# Nanobody mutants against a Paenibacillus DUF3343 domain-containing protein

Target, the DUF3343 domain-containing protein from Paenibacillus: MEEGEDMESGHANEELVMAFDSTQQALRAEMLMEYVGLDIDTCPTPKEITAGCALSIQFHSDNLEQVKSLVVTEHIEIKGIFCKQGAEYIIISIT

Starting nanobody, numbered sequentially along the chain: DVQLVESGGGLVQPGGSLRLSCAASESLSNFKLMAWYRQGPGEQRELVAVILSSGVTNYADSVKGRFTISRDNAKNMVYLLMSNLRPEDTAVYYCNRNNAEPWGQGTQVTVSS

Modelled complex:
């Protein structure tokens, strides 16, 4: 495997998942993130994440600081932000 | 199973600094993330800092601006540089790739005024 593929593979695997306990907050977060121009995808909440809402938002880890800032400034209630590692989802931020 | 050995803890005065080290028995390039956790007396283990394979980092609010996580893939080491330490930072610190078994021995940090 070439070094370029290693770097590309690492980047391709750096999507983060923001999960919610409230469907209203998930939809609100989607709207606000799209409004500020973040590149996001709405997805089903992975079964490995215990959360009250079946809707989650995927975004690239390069945007983590902007996402966190938006959550704080807009008072979005989230369950957490998770990173997939193998078959598990590891929480990396609550806020 | 990955073996994890934490070191670098000790007794320090408030405002002091320490650097914790984590030696892994397996190549760090095999993991998308590594993290430091801590557990104070009678408390649950809490996430302190995380570093992704891309170099992206995140910190608990209580330590942001004071702690820095880093990794050295050539030495197979993860570090936690702690600055401006406070008594509430007193805990056993652990490194791991998730918040689950197996855990290393941990390294005790005690910040005493």
């Amino acid at each position: 495997m070439e070094e370029g593929e290693d770097m590309e593979s690492g980047h391709a695997n750096e999507e983060l998942v923001m999960a919610f306990d409230s469907t209203q907050q998930a939809l609100r977060a989607e709207m606000l993130m799209e409004y500020v121009g973040l590149d996001i995808d709405t997805c089903p909440t992975p079964k490995e994440i215990t959360a009250g809402c079946a809707l989650s938002i995927q975004f690239h880890s390069d945007n983590l600081e902007q996402v966190k800032s938006l959550v704080v400034t807009e008072h979005i209630e989230i369950k957490g932000i998770f990173c997939k590692q193998g078959a598990e989802y590891i929480i990396i931020s609550i806020t | 199973d990955v073996q994890l050995v934490e070191s670098g803890g000790g007794l320090v005065q408030p405002g002091g600094s320490l650097r914790l080290s984590c030696a892994a028995s397996e190549s760090l390039s095999n993991f998308k993330l590594m993290a430091w956790y801590r557990q104070g007396p009678g408390e649950q283990r809490e996430l302190v800092a995380v570093i992704l394979s891309s170099g992206v980092t995140n910190y608990a609010d209580s330590v942001k601006g004071r702690f820095t996580i880093s990794r050295d893939n050539a030495k197979n080491m993860v570090y936690l540089l702690m600055s401006n330490l406070r008594p509430e930072d007193t805990a056993v610190y652990y490194c791991n790739r998730n918040n689950a078994e197996p855990w290393g021995q941990g390294t005790q940090v005690t910040v005493s005024s």

All structures and effects described here are computed predictions, and no binding has been measured.

1. The CDR1 double mutant p.Phe31Tyr, p.Lys32Arg is favored by the calculation and becomes the parent sequence. Residue 31 only grazes target Gln85 either way. Arg32 keeps lysine's backbone hydrogen bond to Gln85, adds bonds to the target backbone at Asn13, Glu15 and Lys84, and rests against Asn13, Glu14 and Cys83, while binder Leu52 leaves Glu14. Arginine's multiple donors plausibly help, but neither mutation is tested alone.

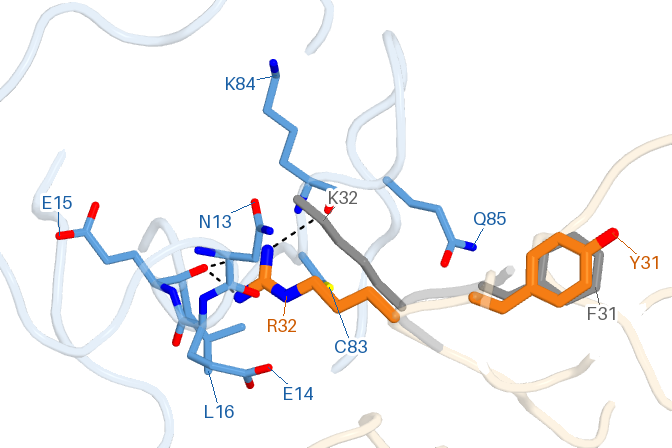
Mutations p.Phe31Tyr and p.Lys32Arg, with old side chains gray, new ones orange, and target residues including Asn13, Lys84 and Gln85 blue. Throughout, dashed lines are the polar contacts of just the one model drawn; the text follows the consensus of the predictions, so the two can differ.

2. In CDR2, p.Asn58His is predicted to be strongly deleterious. Asn58 hydrogen-bonds to target Lys68 and the backbone of Ile92, whereas the mutant cannot be placed reliably on the target. The larger ring may be unable to reproduce the amide's bonding geometry.

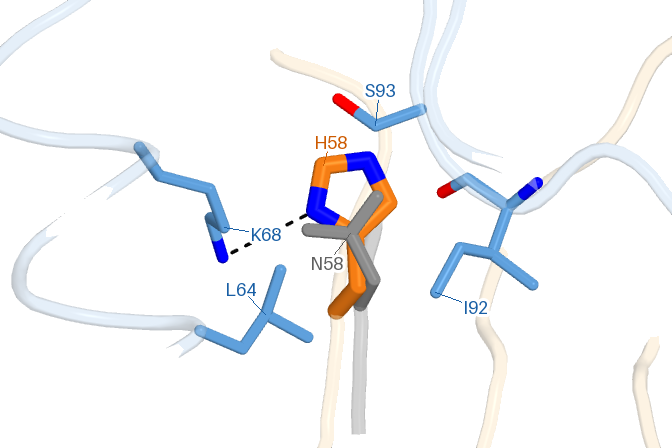
Mutation p.Asn58His beside target Leu64, Lys68, Ile92 and Ser93.

3. Combining p.Leu52Phe and p.Ser53Glu in CDR2 gives a much poorer predicted binder. In the parent sequence, Leu52 brushes target Leu16, Ser61 and Cys83, and Ser53 has no stable partner. The mutant has no dependable binding mode; crowding by the ring or repulsion from target Glu14 could be responsible.

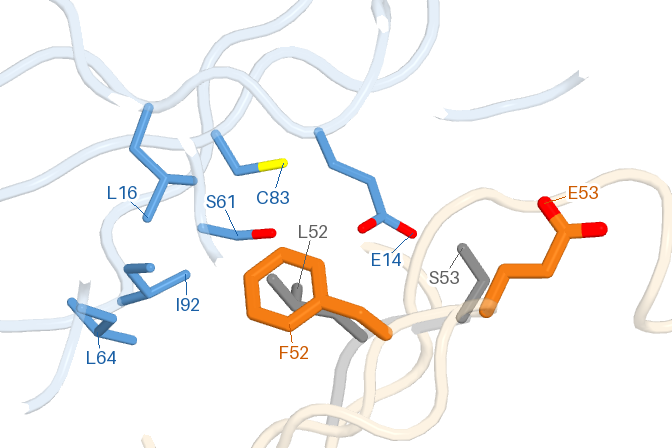
Mutations p.Leu52Phe and p.Ser53Glu near target Glu14, Leu16 and Cys83.

4. With p.Asn58Trp, the nanobody is far less likely to bind, by the model. The amide that bonds to target Lys68 and Ile92 is gone, and no convincing complex emerges. As with histidine, an aromatic ring seems too bulky here.

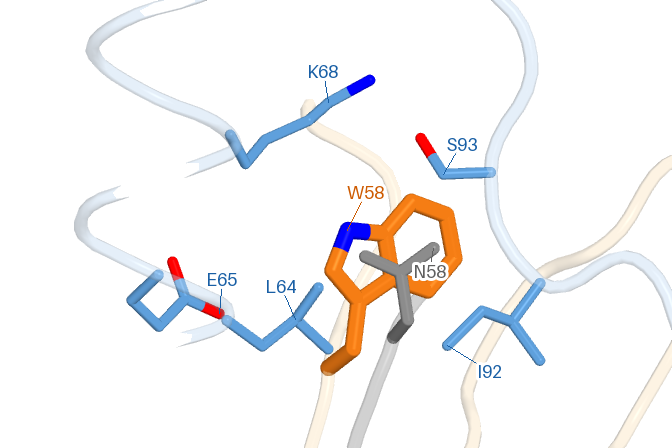
Mutation p.Asn58Trp with target Leu64, Glu65, Lys68 and Ile92.

5. The pair p.Leu52Arg, p.Ser53Thr is a large predicted loss. Its placement is too uncertain to assign contacts. Arginine may bring unwelcome charge and length beside the nonpolar target residues Leu16 and Cys83, though threonine could also disturb the loop.

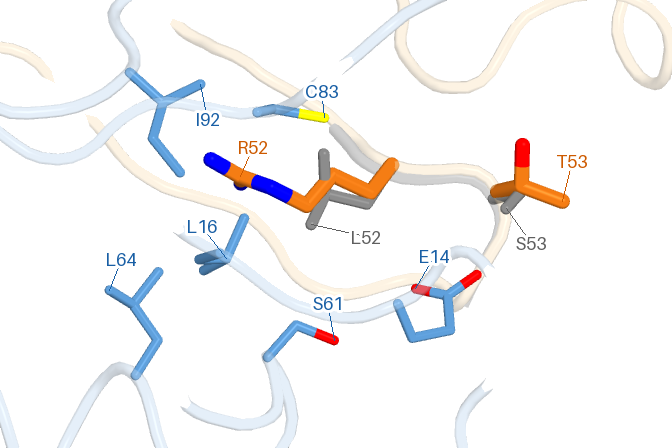
Mutations p.Leu52Arg and p.Ser53Thr, overlaid on the parent pose, near target Leu16, Ser61 and Cys83.

6. The CDR2 mutation p.Ser54Trp is predicted to be beneficial and is carried forward. Serine hardly reaches target Glu14 and Ser61, while tryptophan lies against both and hydrogen-bonds to Ser61, suggesting that the indole fills unused space. Binder Leu52 now meets target Cys83, and framework Lys64 forms a salt bridge with target Glu65. Binder Arg32 gives up its contacts with Glu14, Glu15 and Cys83.

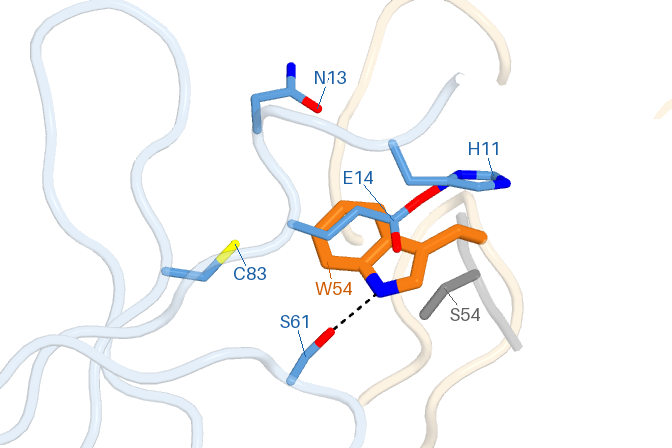
Mutation p.Ser54Trp next to target Asn13, Glu14 and Ser61.

7. Together, p.Arg32His and p.Asn58His are heavily disfavored by the calculation. They replace two hydrogen-bonding residues: Arg32 engages the target backbone at Asn13 and Lys84, and Asn58 now engages target Lys68, Ile92 and Ser93. No reliable complex results. His58 was already deleterious alone in mutant 2, so the effect of His32 is unknown.

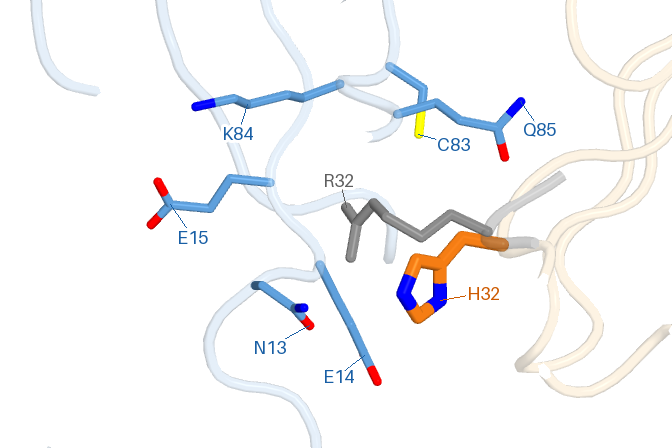
Mutation p.Arg32His, overlaid on the parent pose, with target Asn13, Lys84 and Gln85.

8. The mutant carrying p.Trp54Asp and, in CDR3, p.Asn98Asp is a far poorer predicted binder. Asp54 hydrogen-bonds to target Ser61 and the Glu14 backbone but lacks the indole's packing. Asp98 stays against target Ile90 but loses asparagine's bond to Glu88. Binder Arg32 gains a salt bridge to target Glu14 as Lys64 loses its own to Glu65. Both new carboxylates lie near target glutamates, so either may be repelled.

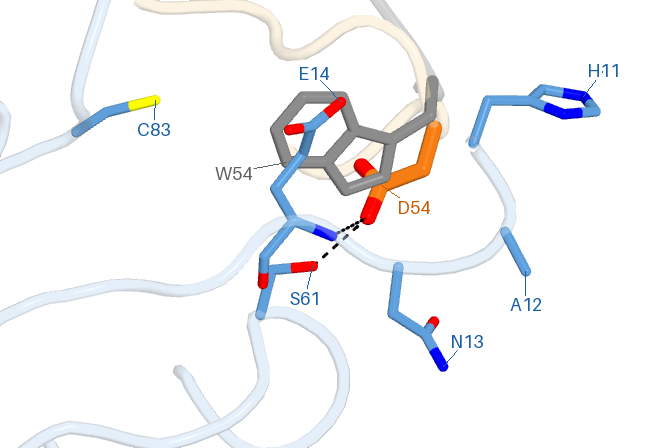
Mutation p.Trp54Asp beside target Asn13, Glu14 and Ser61.

9. A large predicted loss follows p.Asn58Asp. Aspartate still lies against target Leu64 and Lys68 and forms a salt bridge with the latter, while binder Arg97 gains one with target Glu88. However, the hydrogen bonds to target Ser93 and the Ile92 backbone vanish. Aspartate lacks asparagine's donor group, which appears to matter more here than charge pairing.

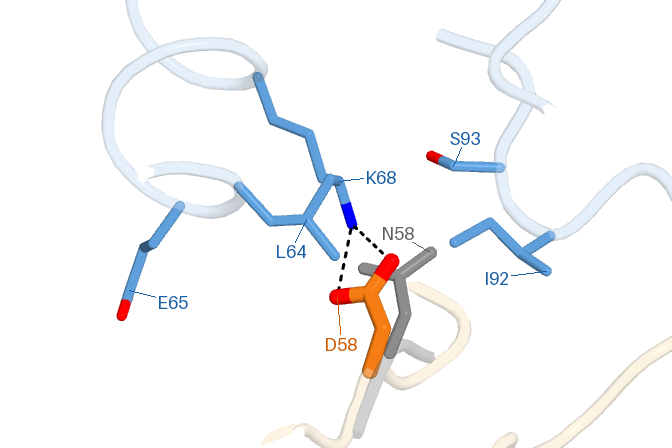
Mutation p.Asn58Asp among target Leu64, Lys68, Ile92 and Ser93.

10. The mutation p.Leu52Ile is strongly disfavored by the calculation. Leucine sits against target Cys83, whereas isoleucine only skims Cys83 and Leu16. The two are equal in size and both nonpolar, so the position of the branch probably decides the fit.

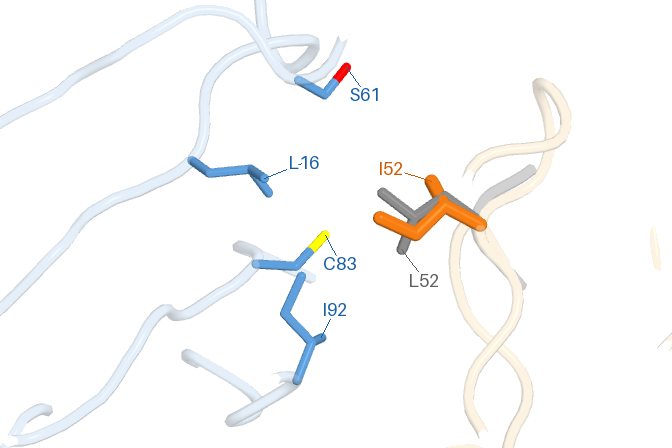
Mutation p.Leu52Ile with target Leu16, Ser61, Cys83 and Ile92.

11. Pairing p.Asn58Ser with p.Arg97Met in CDR3 gives a better predicted binder, the new parent sequence. Serine's hydroxyl, both donor and acceptor, preserves the bonds to target Lys68 and the Ile92 backbone, without asparagine's packing or its bond to Ser93. Met97 keeps the main-chain bond to target Gln85, and binder Asn98 draws back from Glu88 and Ile90. These contacts do not explain the gain, and neither mutation can be credited alone.

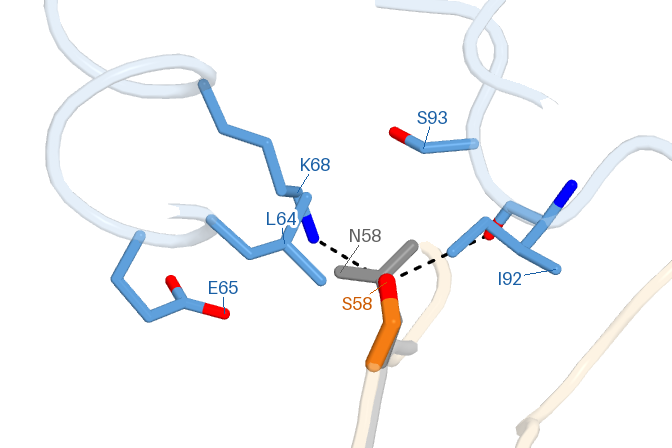
Mutation p.Asn58Ser near target Lys68, Ile92 and Ser93.

12. The p.Ser58Ala mutant is less likely to bind, by the model. Removing the hydroxyl removes both hydrogen bonds and leaves only faint contact with target Leu64, Lys68 and Ile92. Small size alone is apparently not enough, although the penalty is milder than those seen with rings or aspartate.

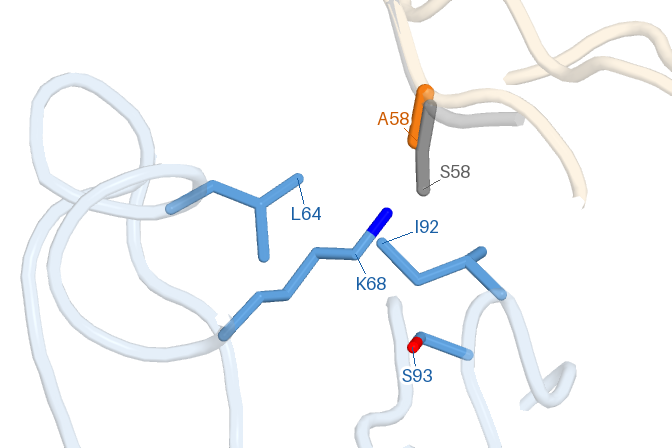
Mutation p.Ser58Ala beside target Leu64, Lys68 and Ile92.

13. The reversion p.Trp54Ser is predicted to be highly deleterious. Tryptophan's contacts with target Glu14 and Ser61 shrink to a light touch on Ser61, and binder Leu52 and Val56 lose their packing against Cys83 and Ser61, respectively. Binder Arg32 regains its earlier contacts without making up the difference. The indole seems to help seat its CDR2 neighbors.

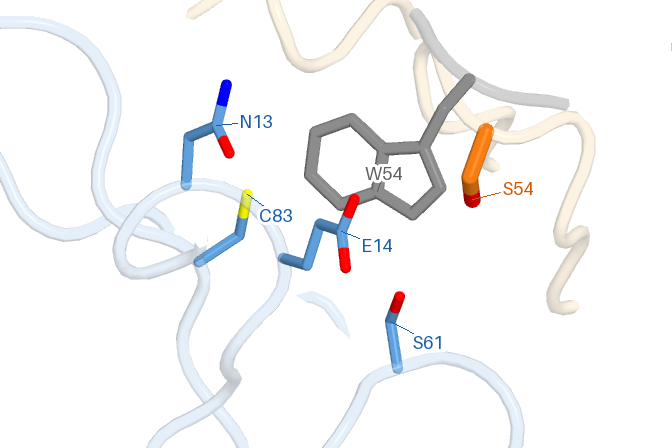
Mutation p.Trp54Ser with target Glu14, Ser61 and Cys83.

14. The calculation strongly disfavors p.Trp54Asn with p.Asn98Val. Asn54 hydrogen-bonds to target Glu14 and Ser61, but binder Leu52 again leaves Cys83, and Val56 shifts from target Ser61 to Leu64. Residue 98 makes little contact before or after. Polar bonds may be a poor substitute for the ring's surface, though valine could share the blame.

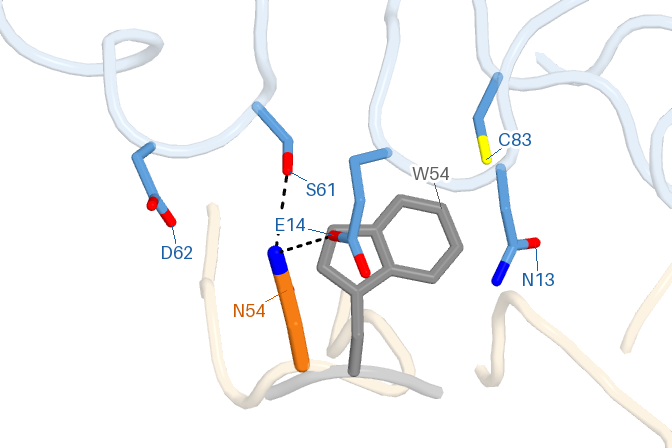
Mutation p.Trp54Asn near target Glu14, Ser61 and Asp62.

15. The CDR2 pair p.Leu52Ile, p.Tyr59Thr is a large predicted loss. Residue 52 moves from target Cys83 to Leu16, and binder Trp54 loses its hold on Glu14 and Ser61. Thr59 keeps tyrosine's main-chain bond to target Lys68. Given mutant 10, isoleucine is the likelier cause.

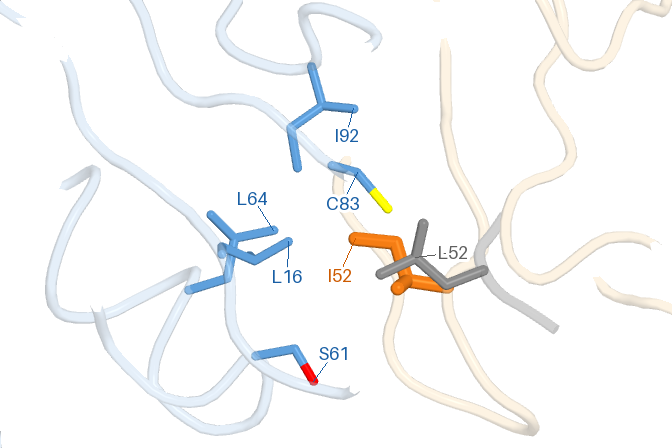
Mutation p.Leu52Ile among target Leu16, Ser61, Leu64 and Cys83.

16. On its own, p.Asn98Asp makes the nanobody much less likely to bind, by the model. Asn98 only skirts target Gln85, Glu88 and Ile90, yet the mutant has no trustworthy placement. Repulsion from Glu88 is a reasonable inference, since charges interact without close packing, and would also fit mutant 8.

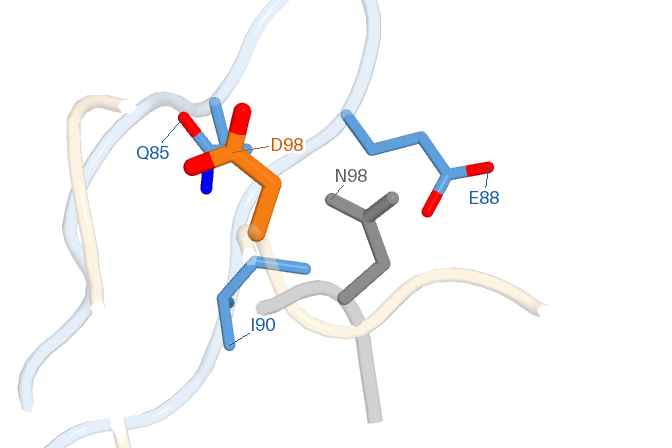
Mutation p.Asn98Asp, overlaid on the parent pose, with target Gln85, Glu88 and Ile90.

17. Combining p.Leu33Glu in CDR1 with p.Trp54Val is predicted to be severely deleterious. Leu33 normally covers target Cys83 and Ile90, and Trp54 covers Glu14 and Ser61; the mutant's contacts cannot be assigned with confidence. A charge on a nonpolar patch and the loss of the indole could each contribute.

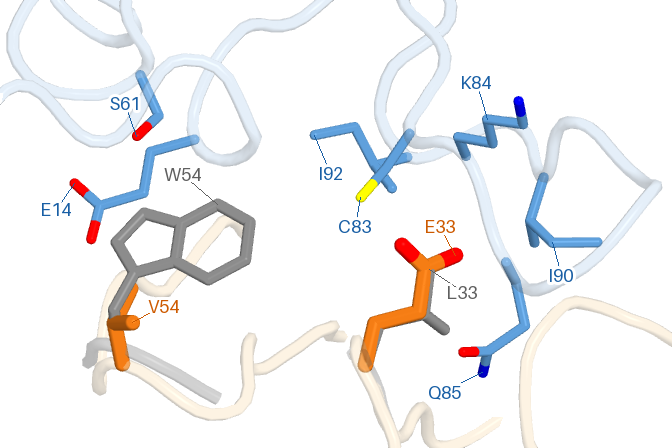
Mutations p.Leu33Glu and p.Trp54Val, overlaid on the parent pose, near target Glu14, Ser61, Cys83 and Ile90.

The best design overall is mutant 11, which carries p.Phe31Tyr, p.Lys32Arg, p.Ser54Trp, p.Asn58Ser and p.Arg97Met. It is a far better predicted binder than the starting nanobody, and its interface is modelled with confidence.

Final sequence: DVQLVESGGGLVQPGGSLRLSCAASESLSNYRLMAWYRQGPGEQRELVAVILSWGVTSYADSVKGRFTISRDNAKNMVYLLMSNLRPEDTAVYYCNMNNAEPWGQGTQVTVSS

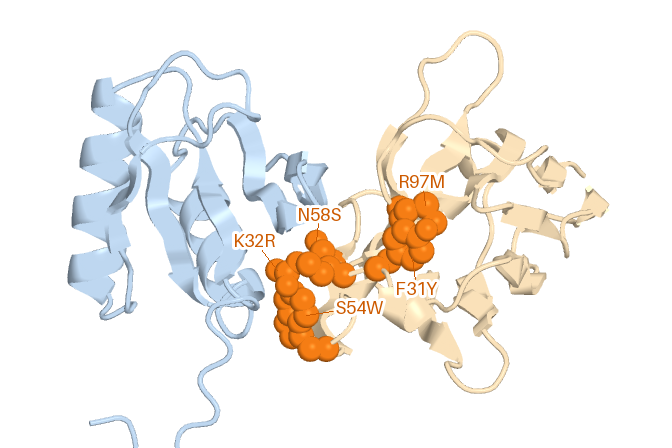
The whole final complex, with the target pale blue, the binder pale orange and side chains that differ from the start as orange spheres.

Against this target, the predictions most clearly favor three features of the binder's CDR2. Position 54 prefers tryptophan's broad ring over target Glu14 and Ser61. Position 52 prefers leucine against target Cys83. Position 58 prefers a small, neutral donor and acceptor, serine or asparagine, bridging target Lys68 and the Ile92 backbone.

In CDR1, the favored design uses Arg32, introduced with Tyr31, to reach the target backbone at Asn13 and Lys84. Nonpolar binder residues cover the target's strands, with Leu33 on Cys83 and Ile90, and Leu47 and Val50 on Ile92. Binder Lys64 pairs with target Glu65, and the main chain at binder positions 32, 33 and 97 bonds to target Gln85. None of these positions is tested by a single mutation.

The predictions argue against aromatic rings, aspartate or alanine at binder position 58, isoleucine at 52, smaller side chains at 54, and negative charge at 98 near target Glu88.